Q: The target is an ankyrin repeat domain-containing protein from Micrococcales. Its site is crowded with arginines and lysines, with a few leucines and a tryptophan among them. How can one small surface satisfy both the charge and the grease? Here are the chains.
Target: MFSLMGTARRSTFEEFLEVYQPGSVESWSSDKGETLLHFALQNGQPESRVAIAMHLLDDGAYPTALILPERYTTLHLLFGHNSHDFEAEVPLLETLISGGADVNMVAGRGWGTPLQTLASRLKFSDEELEPFYNVLFAQPDLDLLREGKAGRTTLESAKLLAPGRDKLVERMEEYLHAHGQSAADS
Starting binder, a 67-residue minibinder: DDDEEEKQRDLVDRFLDLLARFVDNGGNEEDAIEAYITLQIFQKLFDDESEVRNMANLFVSRVRRFQ

Modelled complex:
């Protein structure tokens, strides 16, 4: 017997639909608060991840659900992958954020804020990450000065990743200036 | 399989932590050696050319600052 959670995490969308019953999205969560949406966001195949996660969101899954005690958000799970189709994943990212996923949540086990998680995926260049940067930097409440990973702010973490994250740092500095906040202010 | 991506992230995170300590401690040789060993372990385990290249570039950039 294939578990519904295992199928969400490992299978194609077509395979998932063979076992998924409409209206069951809220019927299960683990002791840590893991939901079907969290398992779908951990699917290693970007096409399946998007299709399954979007289907669950359409069926009423909560983009705000946390995995405890670490406080992994749906954004952390999405950003933590080393396999992406960033442009194809933008609608999913937008849906999670518009549904209330916290762009500033600090997660444990060294994950930090969602943007710290994303920036640490050294496999991807700033150019490849740009579709996700565009969504994140459009948010009015992005807190780049909150301490997260290793006690560093998101801005400080990005600076440690230069030169590979020079564009990210530039976008952070532009965002801070546009919102009346500067890393150089006293 | 599910653990594979987590192990990959954990090694990158350890590498970054060691480089951050290297910088914070004014170029501590022991932290640089540990970061380099961590990079070599990552390369052996995952053979991800782009990630290894980016880790190596970061390593050189940070060590050069203190030479």
């Amino acid at each position: 017997m294939f578990s519904l959670m295992g199928t969400a995490r490992r299978s194609t969308f077509e395979e998932f639909l063979e076992v998924y019953q409409p209206g069951s999205v809220e019927s299960w969560s683990s002791d840590k608060g893991e939901t079907l949406l969290h398992f779908a966001l951990q699917n290693g195949q970007p096409e399946s991840r998007v299709a399954i996660a979007m289907h669950l969101l359409d069926d009423g899954a909560y983009p705000t659900a946390l995995i405890l005690p670490e406080r992994y958000t749906t954004l952390h799970l999405l950003f933590g992958h080393n396999s992406h189709d960033f442009e194809a994943e933008v609608p999913l990212l937008e849906t999670l954020i518009s549904g209330g996923a916290d762009v500033n949540m600090v997660a444990g086990r060294g994950w930090g804020t969602p943007l710290q998680t994303l920036a640490s995926r050294l496999k991807f260049s700033d150019e490849e990450l740009e579709p996700f940067y565009n969504v994140l930097f459009a948010q009015p409440d992005l807190d780049l000065l909150r301490e997260g990973k290793a006690g560093r702010t998101t801005l400080e973490s990005a600076k440690l990743l230069a030169p590979g994250r020079d564009k990210l740092v530039e976008r952070m500095e532009e965002y801070l200036h546009a919102h009346g906040q500067s890393a150089a202010d006293s | 399989d599910d653990d594979e991506e987590e192990k990959q992230r954990d090694l990158v995170d350890r590498f970054l932590d060691l480089l951050a300590r290297f910088v914070d401690n004014g170029g501590n040789e022991e932290d640089a050696i540990e970061a380099y060993i961590t990079l070599q372990i990552f390369q052996k385990l995952f053979d991800d050319e782009s990630e290894v290249r980016n880790m190596a570039n970061l390593f050189v950039s940070r060590v050069r600052r203190f030479q």

A: It needs acids for the positive charges and apolar side chains for the leucines. In the starting design, helix 1 supplies most of the acids: Asp2 pairs with the target's Arg9 and Arg10, Glu6 and Asp10 with its Arg109. Leu16 on helix 1 and Leu58 on helix 3 rest on the target's Leu161. Everything said here about structure and binding is a computer prediction; nothing has been measured at the bench.

Q: Take three swaps on helix 1: R9G, A20I and D24A. The binder's Arg9 hydrogen-bonds to the backbone of the target's Gly80 and lies against Trp111 and Arg121. Ala20 only grazes Arg152 and Leu160, and Asp24 forms a salt bridge with Arg152. Do they strengthen or weaken the complex with the target?

A: They weaken it, by a wide margin in the predictions, so the starting design stays the current lead. No dependable pose emerges, so there are no new contacts to read. Losing Arg9's hydrogen bond and Asp24's charge pairing may both matter, but this design can't separate the three swaps.

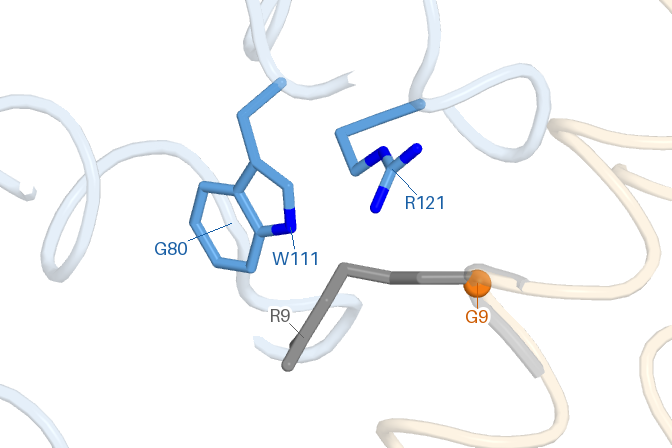
Close-up of R9G laid onto the earlier design's pose, with the old side chain gray, the new residue orange and the target's Gly80, Trp111 and Arg121 blue. Throughout, dashed lines are the polar contacts of just the one model drawn; the description keeps to bonds found in a majority of the models.

Q: Next come D2Q, Q8N and R9W, all on helix 1. Asp2 pairs with the target's Arg9 and Arg10, Gln8 lightly touches Asn82, and the binder's Arg9 has the contacts just described. Is this set a gain of affinity?

A: No, predicted affinity drops sharply, and the lead is unchanged. Again the model settles on no trustworthy pose. D2Q removes a negative charge that faces two arginines, which plausibly hurts, but the share of each swap is unknown.

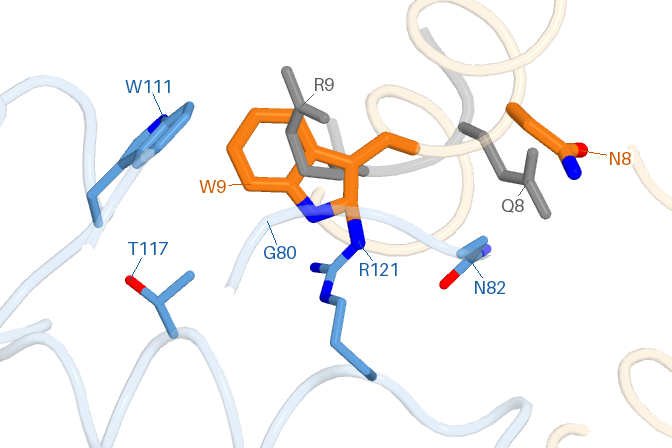
Close-up of R9W and Q8N with the target's Gly80, Asn82, Trp111, Thr117 and Arg121.

Q: Now a single swap, E5R. Glu5, near the start of helix 1, hydrogen-bonds to the target's His81 and to the backbone of Asn82. Up, down or flat?

A: Down, according to the predictions, and the lead stays put. Arg5 does find new partners, packing on and hydrogen-bonding to the target's Gln42. But it also sits close to the target's Arg9, and that like-charge repulsion is a likely cost, on top of the lost contacts.

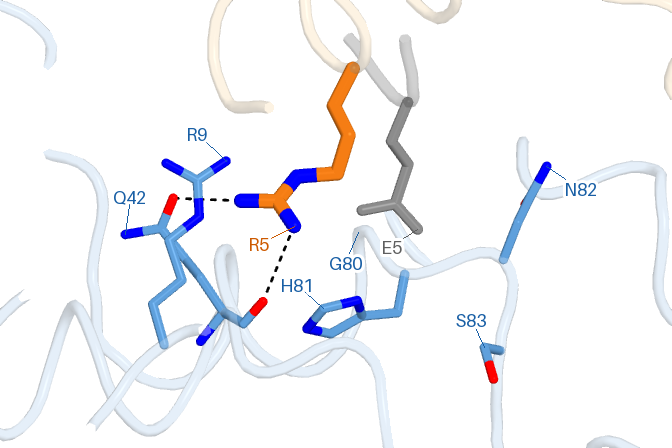
Close-up of E5R with the target's Arg9, Gln42, Gly80, His81, Asn82 and Ser83.

Q: On helix 3, S61A. Ser61 makes only slight contact with the target's Ala162 and Pro163. Does the swap strengthen or weaken the complex?

A: It strengthens it, in the modelled ranking, and the S61A design becomes the current lead. Ala61 makes the same slight contacts, so they don't explain the gain. One possibility is that a less polar side chain suits these apolar neighbors better.

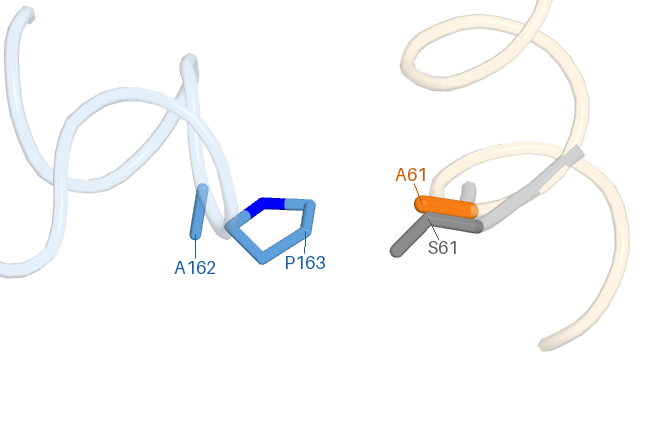
Close-up of S61A with the target's Ala162 and Pro163.

Q: On that lead, try R9Y, D13A and E51D. Arg9 keeps its place at Gly80, Trp111 and Arg121. Asp13, on helix 1, forms a salt bridge with the target's Lys149. Glu51, on helix 3, hydrogen-bonds to Asn82 and packs on Leu122 and Lys123. Is this a gain-of-affinity combination?

A: No, it is predicted to reduce affinity greatly, and the S61A design remains the lead. No reliable pose is left to inspect. Tyrosine lacks arginine's positive charge and D13A deletes a salt bridge, but the blame can't be divided.

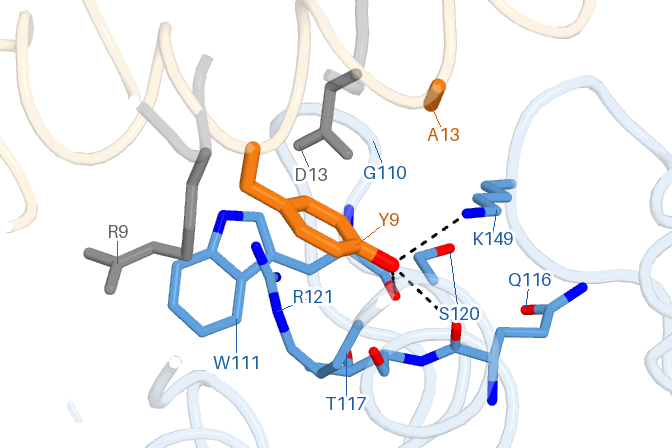
Close-up of R9Y and D13A with the target's Gly110, Trp111, Gln116, Thr117, Ser120, Arg121 and Lys149.

Q: Then R9F, S50Y and L58V together. Arg9 is as before, Ser50 at the start of helix 3 just reaches Lys123, and Leu58 packs on Leu161. Up, down or flat?

A: Far down, by prediction; the lead holds. This time the pose is readable. Phe9 still packs on the target's Trp111 and Arg121 but has lost the hydrogen bond to Gly80, which a phenylalanine side chain cannot make. Tyr50 packs on Lys123, and Val58 stays on Leu161. Glu5 and Glu51 also lose their hydrogen bonds to His81 and Asn82. The lost polar contacts probably outweigh the added packing, though the swaps came as a group.

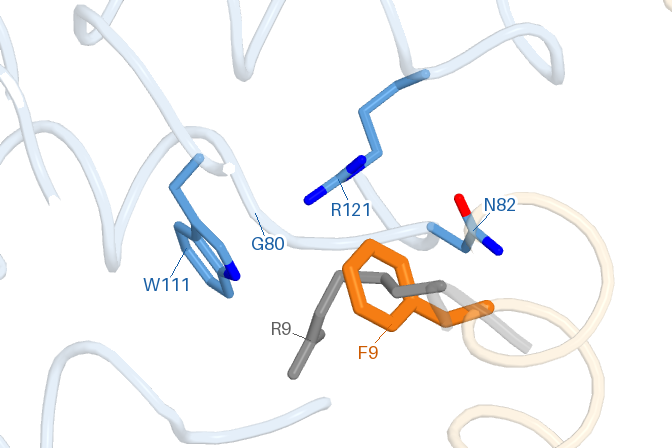
Close-up of R9F with the target's Gly80, Asn82, Trp111 and Arg121.

Q: Q8G alone, then. Gln8 only brushes the target's Asn82. Does removing its side chain strengthen or weaken the complex?

A: It weakens it, the predictions say, and the lead is kept. Gly8 has no lasting contact with the target, and nearby Glu5 loses its hydrogen bond to His81. Glycine is flexible and tends to loosen a helix, which may be why a neighbor suffers.

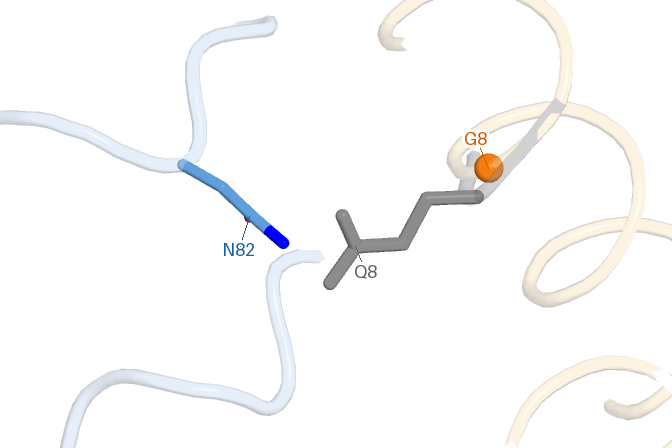
Close-up of Q8G with the target's Asn82.

Q: What about D13N, which keeps the size of Asp13 but gives up the charge that pairs with the target's Lys149? Is it a gain-of-affinity substitution?

A: No, predicted affinity is about unchanged, so the lead stays as it was. Asn13 has only light contacts, with Arg109, Gly110, Trp111, Ser120 and Lys149. The salt bridge seems to contribute little overall.

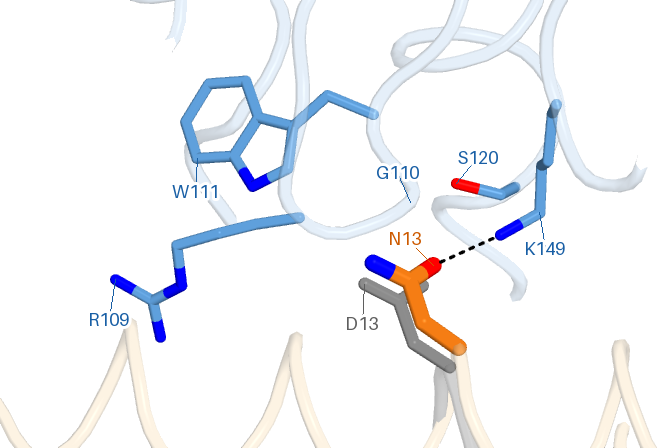
Close-up of D13N with the target's Arg109, Gly110, Trp111, Ser120 and Lys149.

Q: Now D13N again, joined by N57E and R62K on helix 3. Asn57 has no steady contact with the target, while Arg62 hydrogen-bonds to the backbone of Leu160 and Ala162. Up, down or flat?

A: Up, in the computed ranking, and this triple becomes the current lead. Lys62 keeps both backbone hydrogen bonds and also packs on Leu160. Glu57 still touches nothing steadily, and Ala20's backbone gains a hydrogen bond to Arg152. Lys62's added packing may help, but the gain belongs to the set.

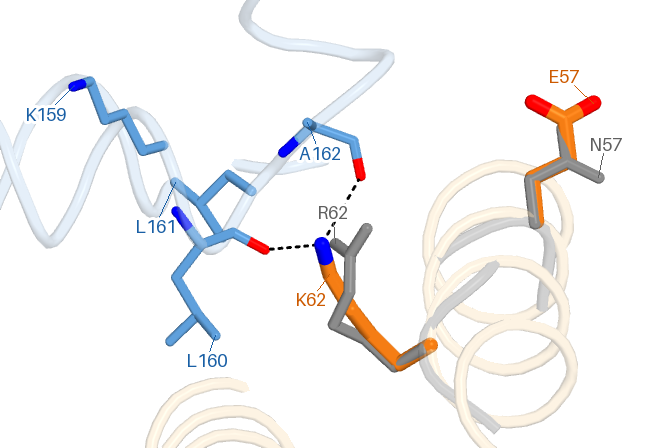
Close-up of R62K and N57E with the target's Lys159, Leu160, Leu161 and Ala162.

Q: On this lead, R9G by itself. Arg9 still hydrogen-bonds to Gly80's backbone and packs on Trp111 and Arg121. Does the swap strengthen or weaken the complex?

A: It weakens it greatly, as predicted, and the lead stands. Gly9 merely grazes Arg121, and Ala20's backbone hydrogen bond to Arg152 disappears. With only one swap made, the loss can be assigned to position 9: glycine has no side chain to replace what arginine was doing.

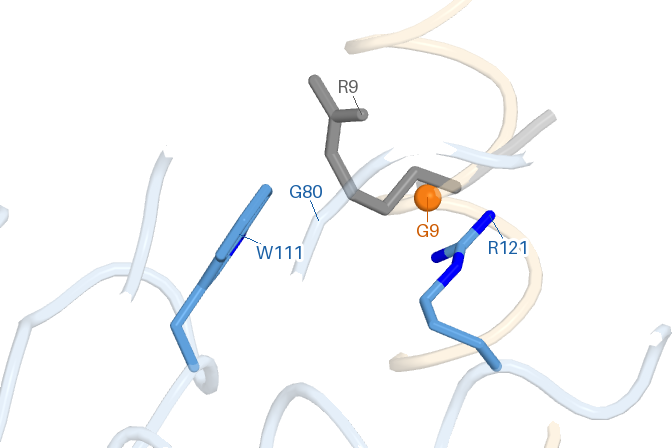
Close-up of R9G with the target's Gly80, Trp111 and Arg121.

Q: E51L next. Glu51 hydrogen-bonds to Asn82, pairs with Arg121, and packs on Leu122 and Lys123. Is trading that charge for grease a gain of affinity?

A: No, affinity is predicted to stay about level, and the lead doesn't change. Leu51 still packs on Leu122 and Lys123, and Gln8 picks up a hydrogen bond to Asn82. Against that, Asp48 and Asn54 lose packing. Losses and gains appear to balance.

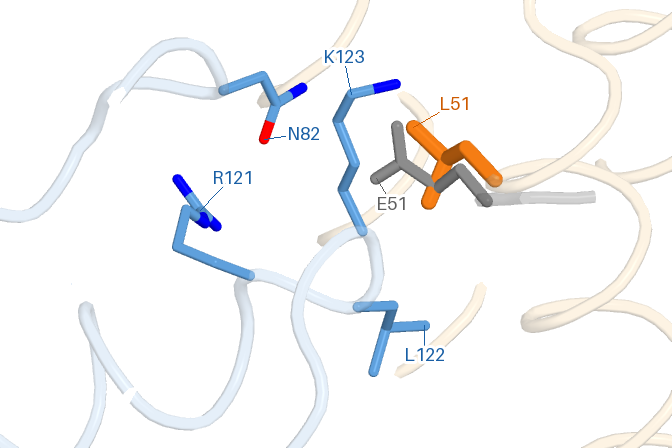
Close-up of E51L with the target's Asn82, Arg121, Leu122 and Lys123.

Q: Combine E51L with A20I and R21N. Ala20 offers its backbone hydrogen bond to Arg152, Arg21 has no steady contact, and Glu51 is as just described. Up, down or flat?

A: Down a long way, in the predictions, so the lead remains. Ile20 packs on Leu160 but the backbone hydrogen bond is gone; Asn21 touches nothing steadily, and Leu51 packs as before. Leu16 shifts from Leu161 to Leu122. Since E51L alone was about level, suspicion falls on A20I, R21N or the combination. The bulkier Ile20 may disturb the fit.

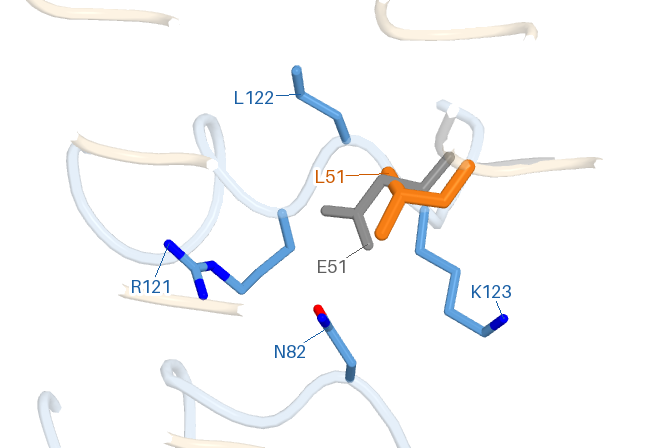
Close-up of E51L with the target's Asn82, Arg121, Leu122 and Lys123.

Q: Another set: R9G, A20I and R65E. Arg9 and Ala20 have their usual contacts, and Arg65, near the end of helix 3, has none that is steady. Do these strengthen or weaken the complex?

A: They weaken it heavily, by prediction, and the lead is untouched. Gly9 again only skims Arg121. Ile20 packs on Ala150, Arg152 and Leu160, yet Leu16, Val23 and Glu51 each lose packing elsewhere. R9G was costly alone, so it probably accounts for much of this; the other two remain unresolved.

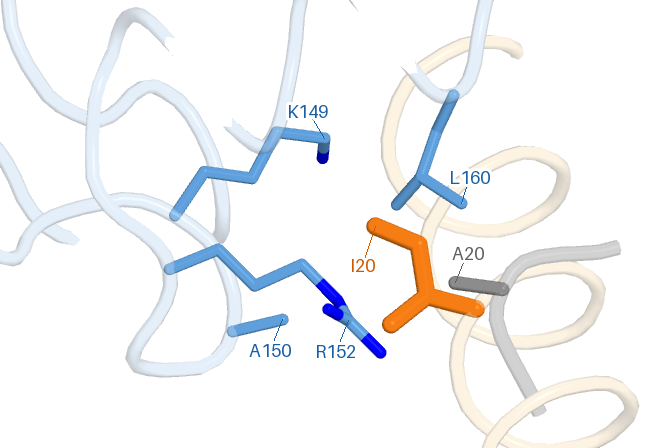
Close-up of A20I with the target's Lys149, Ala150, Arg152 and Leu160.

Q: Consider M55E, in helix 3. Met55 has just a light touch on the target's Leu122. Is it a gain-of-affinity substitution?

A: No, it is predicted to cut affinity severely, and the lead stays. No pose can be trusted, so the contacts can't explain it. A charge placed where an apolar side chain sat near a leucine is a likely problem.

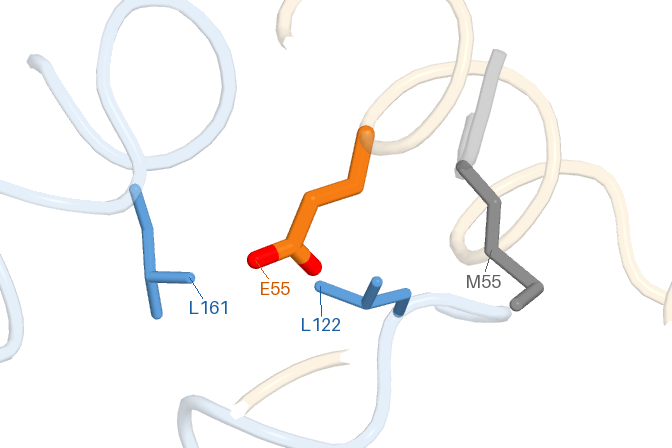
Close-up of M55E laid onto the earlier design's pose, with the target's Leu122 and Leu161.

Q: Then D1S, S50K and K62I. Asp1 has no steady contact, Ser50 barely meets Lys123, and Lys62 hydrogen-bonds to the backbone of Leu160 and Ala162 while packing on Leu160. Up, down or flat?

A: Up, the predictions indicate, and this design takes over as the current lead. Lys50 hydrogen-bonds to Lys123's backbone, packs on that residue, and pairs with the target's Glu128, a rare acid in this basic site. Ile62 gives up the hydrogen bonds but keeps its packing on Leu160. Ser1 touches nothing steadily. Lys50's opposite-charge pairing is a plausible source of the gain, though not an isolated one.

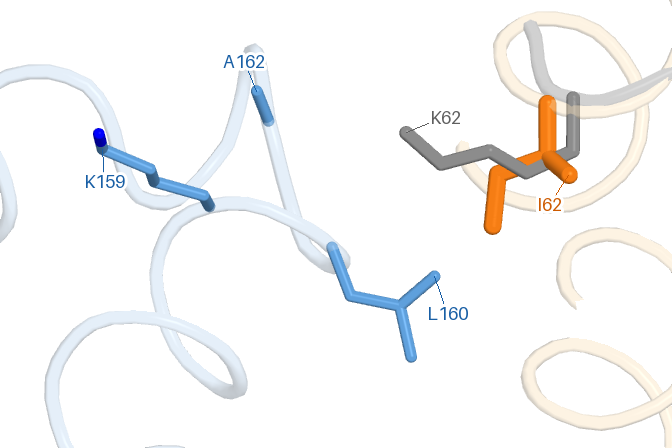
Close-up of K62I with the target's Lys159, Leu160 and Ala162.

Q: On that lead, F15K, I62K and R64K. Phe15 on helix 1 packs on Leu122, Ile62 packs on Leu160, and Arg64 has no steady contact. Does the set strengthen or weaken the complex?

A: It weakens it drastically, in the modelled outcome, and the lead is retained. The pose is not dependable. Lys62 was acceptable in an earlier lead, so F15K is a stronger suspect: it puts a charge where an aromatic ring met a leucine. R64K can't be excluded.

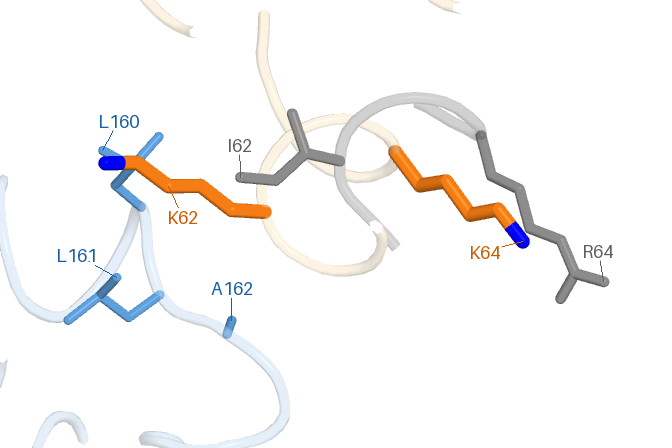
Close-up of I62K and R64K laid onto the earlier design's pose, with the target's Leu160, Leu161 and Ala162.

Q: Which design finishes as the best, and what sets it apart from the start?

A: The one carrying D1S, D13N, S50K, N57E, S61A and R62I. It is predicted to bind far better than the starting design.
Final binder: SDDEEEKQRDLVNRFLDLLARFVDNGGNEEDAIEAYITLQIFQKLFDDEKEVRNMAELFVAIVRRFQ

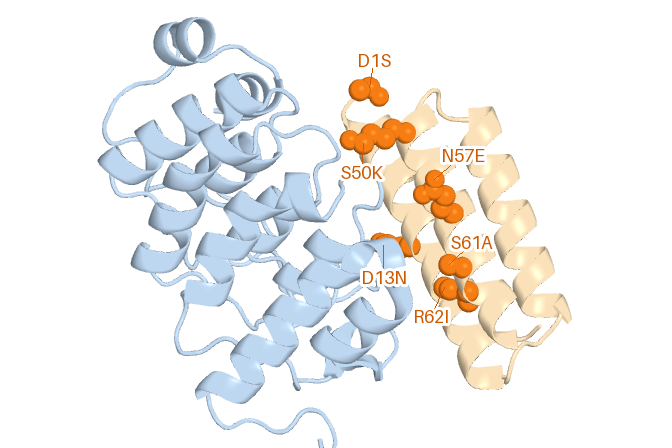
The whole final complex, with the target pale blue, the binder pale orange and the side chains that differ from the start shown as orange spheres.

Q: So what does this target want from a binder?

A: The predictions favor keeping Arg9 above all: glycine alone was very costly, and tryptophan, tyrosine and phenylalanine appeared only in sets that failed badly. They favor an acid at position 5, facing His81 and Asn82, and disfavor arginine there. Asp2, Glu6, Asp10, Asp17, Asp24 and Asp48 all pair with basic target residues in the final model, so keeping them is sensible, though none was tested alone.

Apolar side chains suit the leucines: Phe15 and Leu58 at Leu122, and Ile62 at Leu160. Position 62 also tolerated arginine and lysine. Met55 should not become glutamate, and Gln8 should not become glycine. Alanine is favored at 61, and lysine at 50 looks promising beside Glu128. Positions 13 and 51 are more forgiving, since D13N and E51L each left the prediction about level. Isoleucine at 20 is best avoided for now, with doubt, because it was only ever tried alongside other swaps.